The starting design is a 126-residue nanobody against a phage tail protein, and its prediction gives no reliable picture of how it sits on that target. Every structure and binding outcome here is computed, and none has been measured.

Starting nanobody: QVQLQESGGGLVAAGGSLRLSCAASGNLPSATFMGWYRQAPGKERELVASIWDEYAPDYADSVKGRFTISRDNAKNTVYLAMASLKPEDTAVYYCAAIDVNRAMARGGTGNAVDYWGQGTQVTVSS

Target: MQNTQKIKLKAGVQSGKTTISELTIRKPLTGDLRGVKLLDFIELDIDSLAKVLPRITTPQIAEHEVFALDLIDLSEITQVIASFLSETSKNAPTEFPSA

Co-folded model of the target and the binder:
């Protein structure tokens, strides 16, 4: 299973004196969601994304830079994240919720 | 089609305990988020506890340390163990399910729960 994906940003991220035009995004793990409510992340809450994205992007984008993302770039980033979680939804021995 | 049925509510004295159950019928997708919500009279429905497959459970601050969400794979059932109950916990408790893949594919435009249970009343007396 692929756990990283590189993307080219349309607008890019201004970071100090440079513009980040490419990001490598990795699949979030439990520790990447530290301090973030699961439902808020699932609903793509921007405050939640601003905490998670710095933990899973290379080069690292800072929290304030997430708030400054062009919506086209944000949309592409979130689609990558969703694709990782779709891959983890494959049938496993415990695929049914314990409910 | 998934149906959720809550049970285990009732009247209990402050400081007491209850265990709610949510039995699911039908097939749930493997990436299903399960949550317990509650709605006190005149208040908005709020998420109290949630469990999602590989991630640690989440709790509202008001119940952290007193409530525990758990899952029984064999019975297709999610539980909410409630201890040290307070009158402020009085509410109708609802089981809820979200297909996370569908929710994220919608681009965060809705946080609508895909499936709700009927609700079970919990009343905590002084």
């Amino acid at each position: 299973m692929q756990n990283t994906q590189k993307i080219k940003l349309k607008a890019g991220v201004q970071s100090g004196k440079t513009t980040i035009s490419e990001l490598t995004i990795r699949k979030p793990l439990t520790g990447d969601l530290r301090g973030v409510k699961l439902l808020d992340f699932i609903e793509l809450d921007i405050d939640s994304l601003a905490k998670v994205l710095p933990r899973i992007t290379t080069p690292q984008i800072a929290e304030h830079e997430v708030f400054a993302l062009d919506l086209i770039d944000l949309s592409e980033i979130t689609q990558v994240i969703a694709s990782f979680l779709s891959e983890t939804s494959k049938n496993a021995p415990t695929e049914f919720p314990s409910a | 089609q998934v149906q959720l049925q809550e049970s285990g509510g009732g009247l209990v004295a402050a400081g007491g305990s209850l265990r709610l159950s949510c039995a699911a019928s039908g097939n749930l997708p493997s990436a299903t988020f399960m949550g317990w919500y509650r709605q006190a009279p005149g208040k908005e429905r709020e998420l109290v506890a949630s469990i999602w497959d590989e991630y640690a459970p989440d709790y509202a601050d008001s119940v952290k340390g007193r409530f525990t969400i758990s899952r029984d794979n064999a019975k297709n059932t999610v539980y909410l163990a409630m201890a040290s109950l307070k009158p402020e916990d009085t509410a109708v408790y609802y089981c809820a399910a979200i297909d996370v893949n569908r929710a994220m594919a919608r681009g965060g435009t809705g946080n609508a729960v895909d499936y709700w249970g009927q609700g079970t009343q919990v009343t905590v007396s002084s």

Each step mutates the parent sequence, meaning the best design so far.

Q: Does F33P, at a CDR1 position with no established target contacts, raise, lower or preserve predicted binding?

A: It lowers it, and the mutation is dropped. The nanobody still has no reliable placement, so contacts cannot explain the loss.

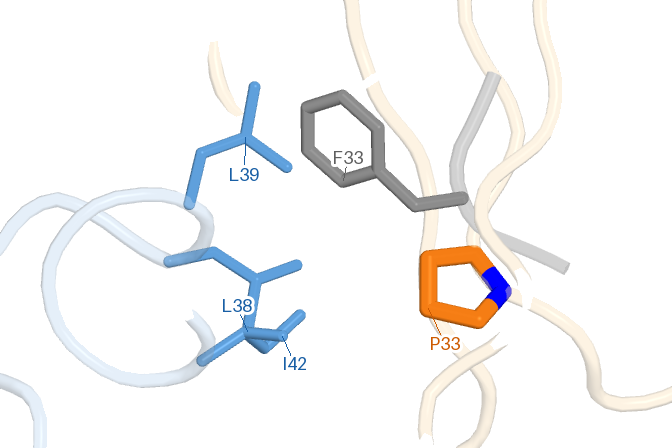
F33P is shown with target L38, L39 and I42, with the old side chain gray, the new one orange and target residues blue. In every panel, a dashed line is a polar contact in that particular model; some don't hold up in repeat predictions, and the text doesn't count them.

Q: D58 in CDR2 has no known partner. How does D58Y compare with the parent sequence in predicted affinity?

A: It falls short, so aspartate stays. Trading the charge for an aromatic ring leaves the pose uncertain and the cause unknown.

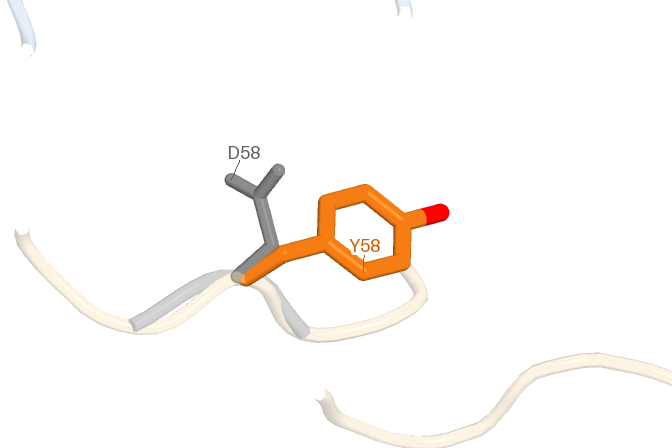
D58Y is shown with the old binder laid onto the new pose and no target residue near enough to draw.

Q: Is A103F+G107K, at CDR3 positions without established contacts, expected to hold the target more firmly?

A: No, less firmly, and neither mutation is kept. No dependable pose emerges, and the blame cannot be assigned to either alone.

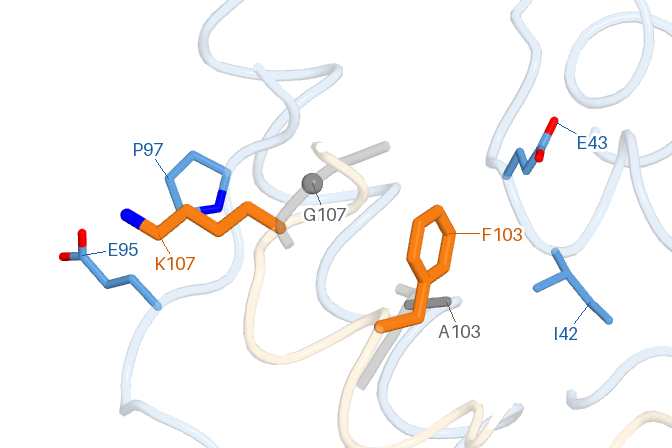
A103F+G107K is shown with target I42, E43, E95 and P97, the old binder laid onto the new pose.

Q: Y55F removes a hydroxyl from a CDR2 residue whose contacts are unresolved. Is it worth synthesizing for tighter binding?

A: Probably not, as predicted binding looks about unchanged. The pose remains unsettled, and tyrosine stays.

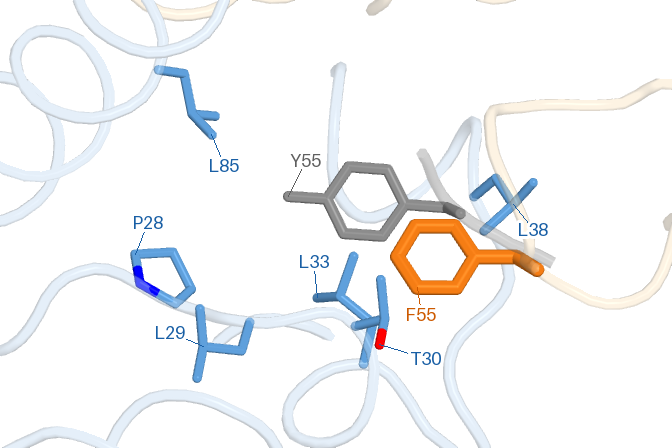
Y55F is shown with target P28, L29, T30, L33, L38 and L85.

Q: G107 in CDR3 has no assigned contacts. How does the G107H variant bind compared with the parent sequence?

A: It is predicted to bind about as well and is not adopted. Adding the histidine ring yields no trustworthy placement.

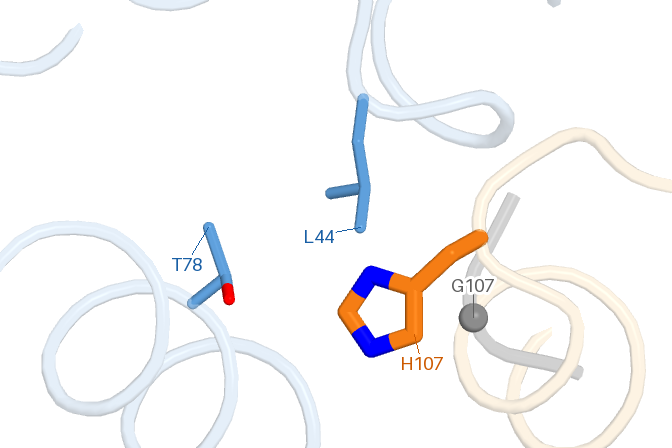
G107H is shown with target L44 and T78.

Q: Is D58F, again at the CDR2 aspartate with no known partner, a favourable change?

A: No, it is predicted to be unfavourable and is dropped. With tyrosine also losing, this position may tolerate aromatic rings poorly, though no reliable pose shows why.

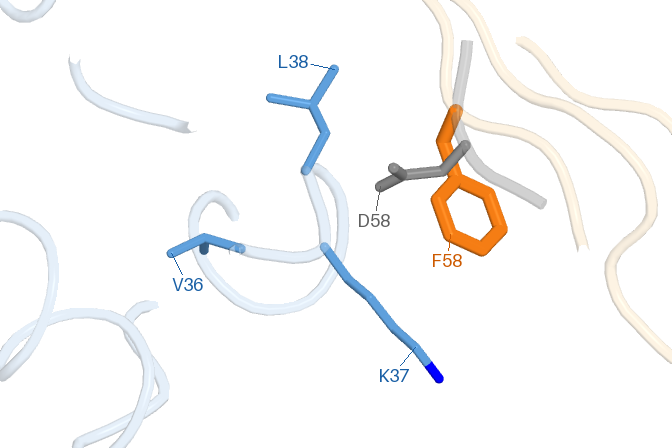
D58F is shown with target V36, K37 and L38.

Q: Does S30Y, at a CDR1 serine whose contacts are unresolved, raise, lower or preserve predicted binding?

A: It roughly preserves it, and serine stays. The larger side chain leaves the interface undefined.

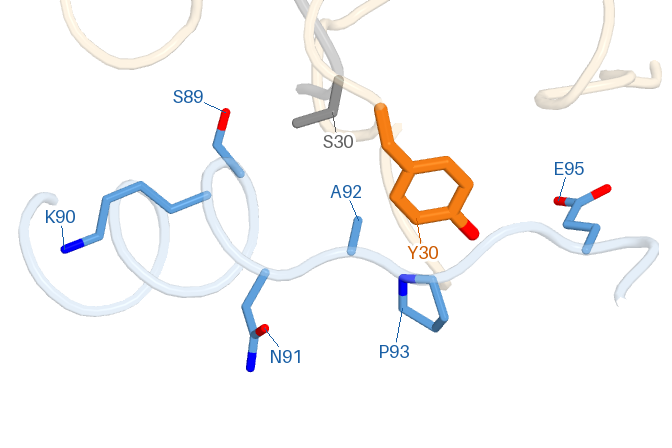
S30Y is shown with target S89, K90, N91, A92, P93 and E95.

Q: Y55 in CDR2 has no established partner. How does Y55V compare with the parent sequence in affinity?

A: It is predicted to fall short and is discarded. The pose is still uncertain, but because phenylalanine is tolerated and valine is not, the large ring probably matters.

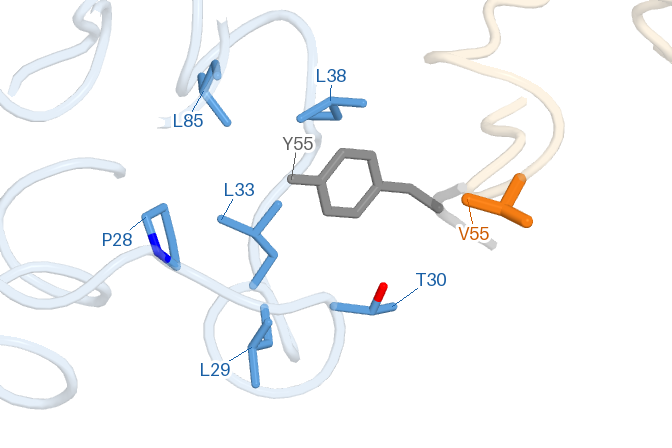
Y55V is shown with target P28, L29, T30, L33, L38 and L85.

Q: Is W52F, at a CDR2 position without established contacts, expected to hold the target more firmly?

A: Yes, far more firmly, and this variant becomes the parent sequence. The nanobody now takes a well-defined pose, with its F52 against target I42. Phenylalanine plausibly supplies a hydrophobic face where the bulkier tryptophan does not fit.

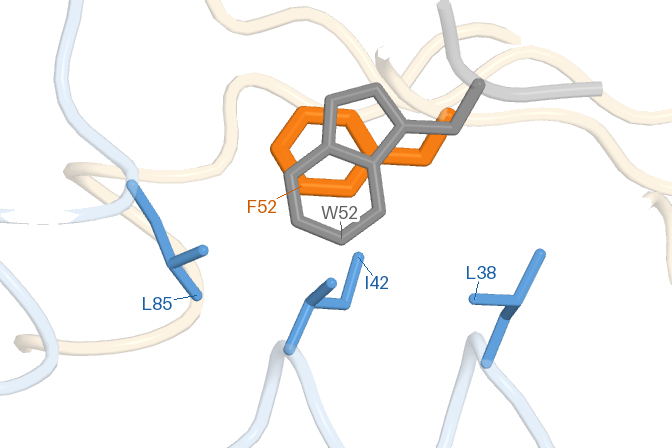
W52F is shown with target L38, I42 and L85.

Q: Neither D53 in CDR2 nor G107 in CDR3 touches the target consistently. Is D53K+G107M worth synthesizing for tighter binding?

A: Yes, likely so: predicted binding improves, and both mutations carry forward. Binder K53 hydrogen-bonds to the target backbone at L85 and E87, while binder M107 rests on target L74 and S75. The pose shifts, and binder M104 gains contact with target F41 and I81.

Lysine can donate hydrogen bonds to backbone carbonyls, which a charged aspartate cannot, and methionine offers flexible, nonpolar reach toward a helix. Either or both could account for the gain, since neither is tested alone.

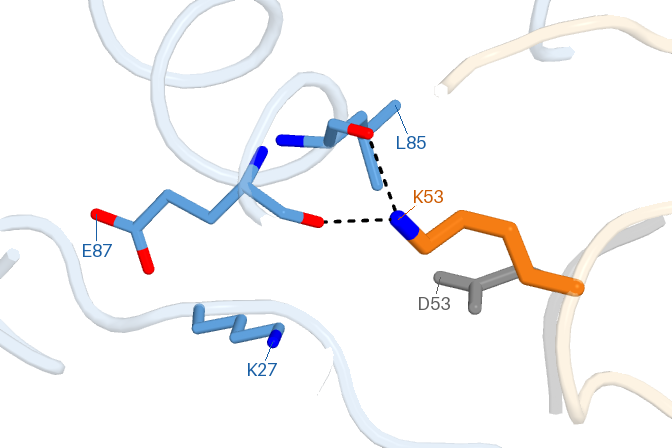
D53K is shown with target K27, L85 and E87.

Q: Y55 in CDR2 now hydrogen-bonds to the backbone of target P28 and nestles among target P28, L29, T30, L33, L38 and L85. How does Y55K bind compared with the parent sequence?

A: It is predicted to bind far more weakly and is rejected. The defined pose disappears. This largely hydrophobic pocket probably needs a ring and resists a buried charge, consistent with the earlier phenylalanine and valine results.

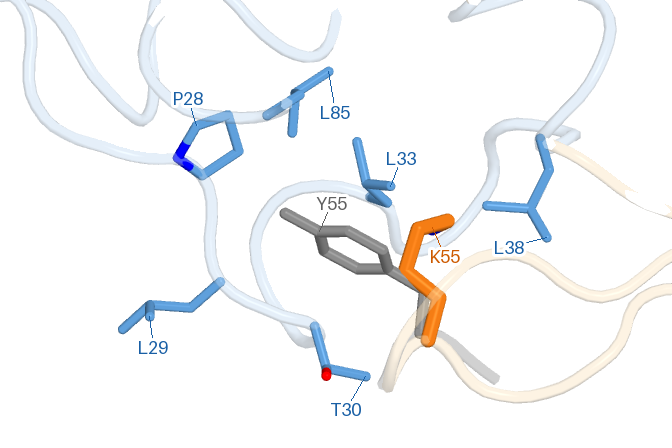
Y55K is laid onto the earlier design's pose, with target P28, L29, T30, L33, L38 and L85.

Q: V100 in CDR3 lies against target I42. Is V100I a favourable change?

A: No, it is computed to be unfavourable, so valine stays. Isoleucine touches target I42 and L85, but binder M104 loses target F41. The extra carbon may disturb neighbouring packing.

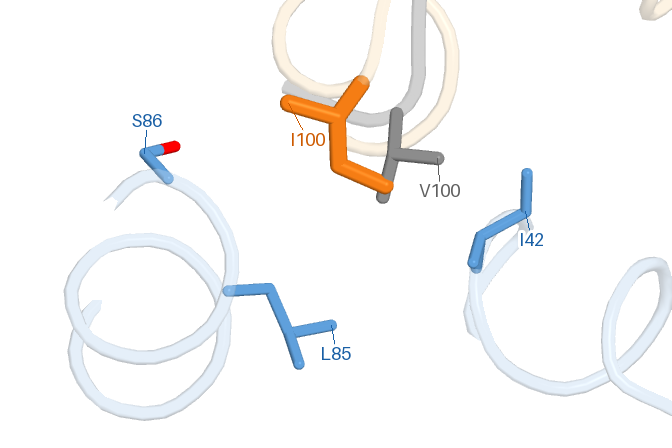
V100I is shown with target I42, L85 and S86.

Q: A103 in CDR3 only grazes target I42. Does A103Y raise, lower or preserve predicted binding?

A: It lowers it, and alanine is retained. Tyrosine presses against target I42 and E43, and the pose moves. Hydrogen bonds involving backbone atoms appear between binder S30, K53 and A56 and target E87, F84 and T30, respectively. However, binder Y55 loses target T30, and binder M104 loses target F41 and I81.

A ring here may push the nanobody away from better packing. The loss with A103F+G107K fits that reading without isolating the cause.

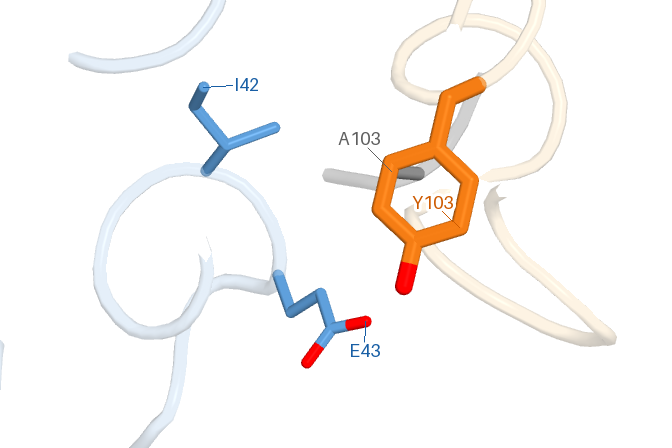
A103Y is shown with target I42 and E43.

Q: F33 in CDR1 contacts target L38, L39 and I42. How does F33L compare with the parent sequence in predicted affinity?

A: It outperforms it and is carried forward. The new leucine keeps target L38 and L39 but gives up I42. Binder F52 gains target L38, binder I98 gains target L39, and binder E54 forms a salt bridge with target K27. Meanwhile, binder Y55, D58 and M104 lose packing against target T30, L38 and F41, respectively.

Leucine may let its neighbours settle better while preserving hydrophobic contact. Proline, which lost on the starting design, is shorter and constrains the backbone.

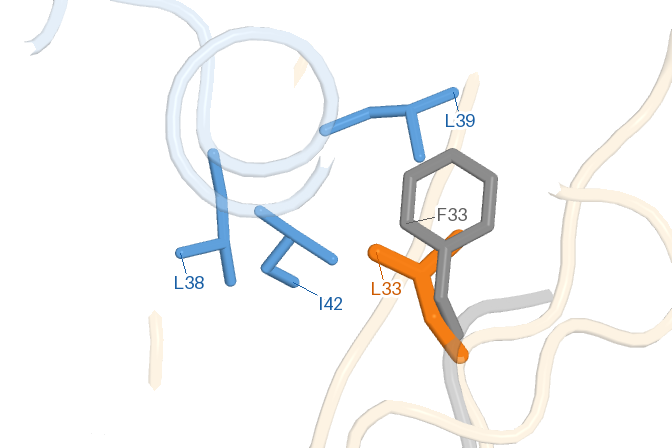
F33L is shown with target L38, L39 and I42.

Q: M104 in CDR3 sits among target I42, T78, I81 and A82. Is M104W expected to hold the target more firmly?

A: No, far less firmly, so methionine stays. Tryptophan lies against target L44 and S75 instead. Binder L33, V100 and A103 gain target I42, A82 and L44, respectively, but binder M107 loses target L74 and S75, and binder A112 loses target E43. The rigid ring is probably too large for methionine's niche and displaces binder M107.

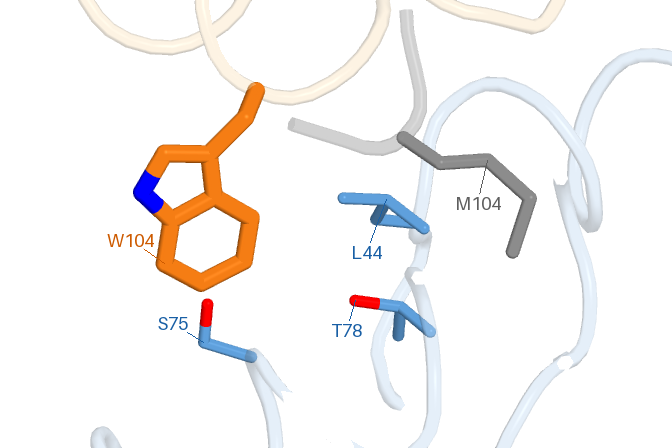
M104W is shown with target L44, S75 and T78, the old binder laid onto the new pose.

Q: V100 in CDR3 now touches target I42 and L85. Is V100M a favourable change?

A: No, it is predicted to be strongly unfavourable and is dropped. Methionine keeps target I42 but loses L85. Binder N101 gains packing against target S86, while binder Y55 loses target L38 and binder M107 loses target L74. Together with V100I, this suggests a snug site where anything larger than valine unsettles the interface.

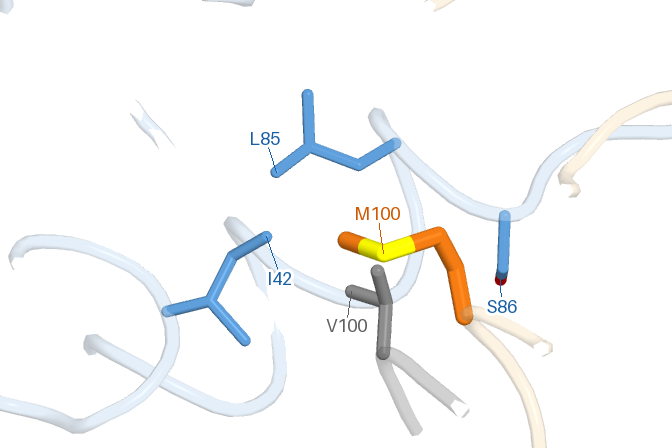
V100M is shown with target I42, L85 and S86.

The best design overall is F33L+W52F+D53K+G107M. It has a confidently modelled interface and is predicted to bind far better than the start.

Final nanobody: QVQLQESGGGLVAAGGSLRLSCAASGNLPSATLMGWYRQAPGKERELVASIFKEYAPDYADSVKGRFTISRDNAKNTVYLAMASLKPEDTAVYYCAAIDVNRAMARMGTGNAVDYWGQGTQVTVSS

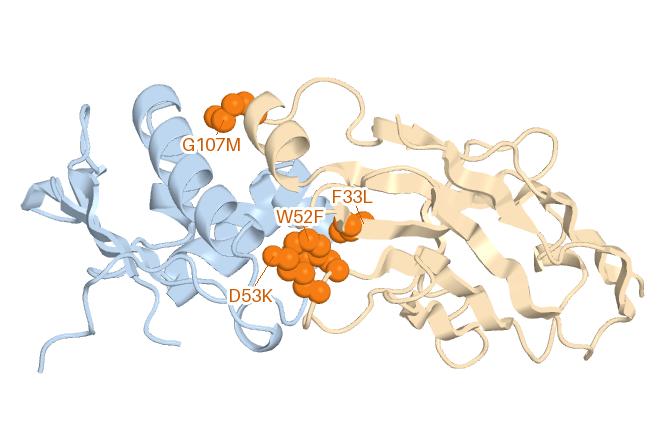
The final complex is shown with the target pale blue, the binder pale orange and side chains that differ from the start as orange spheres.

For this target, the predictions favour well-sized hydrophobic side chains against its helices. Binder position 55 wants an aromatic ring in the pocket formed by target P28, L29, L33, L38 and L85. Phenylalanine at binder position 52, the largest gain, ends up against target L38 and L85, while binder L33, L47 and I98 gather around target L39. In CDR3, compact V100 covers target I42 and L85, flexible M104 fits among target I42, T78, I81 and A82, and M107 reaches target L44, L74 and S75.

Polar contacts complete the modelled interface. Binder K53 hydrogen-bonds to the target backbone at L85 and E87, and binder D58 does so at L38. Binder E54 pairs with target K27, and binder N101 hydrogen-bonds to target S86.

On the binder, the predictions argue against lysine or valine at 55, proline at 33, aromatic rings at 58 or 103, tryptophan at 52 or 104, and enlarging the valine at 100. They favour fit over bulk, since a larger side chain can add contacts of its own while costing its neighbours theirs.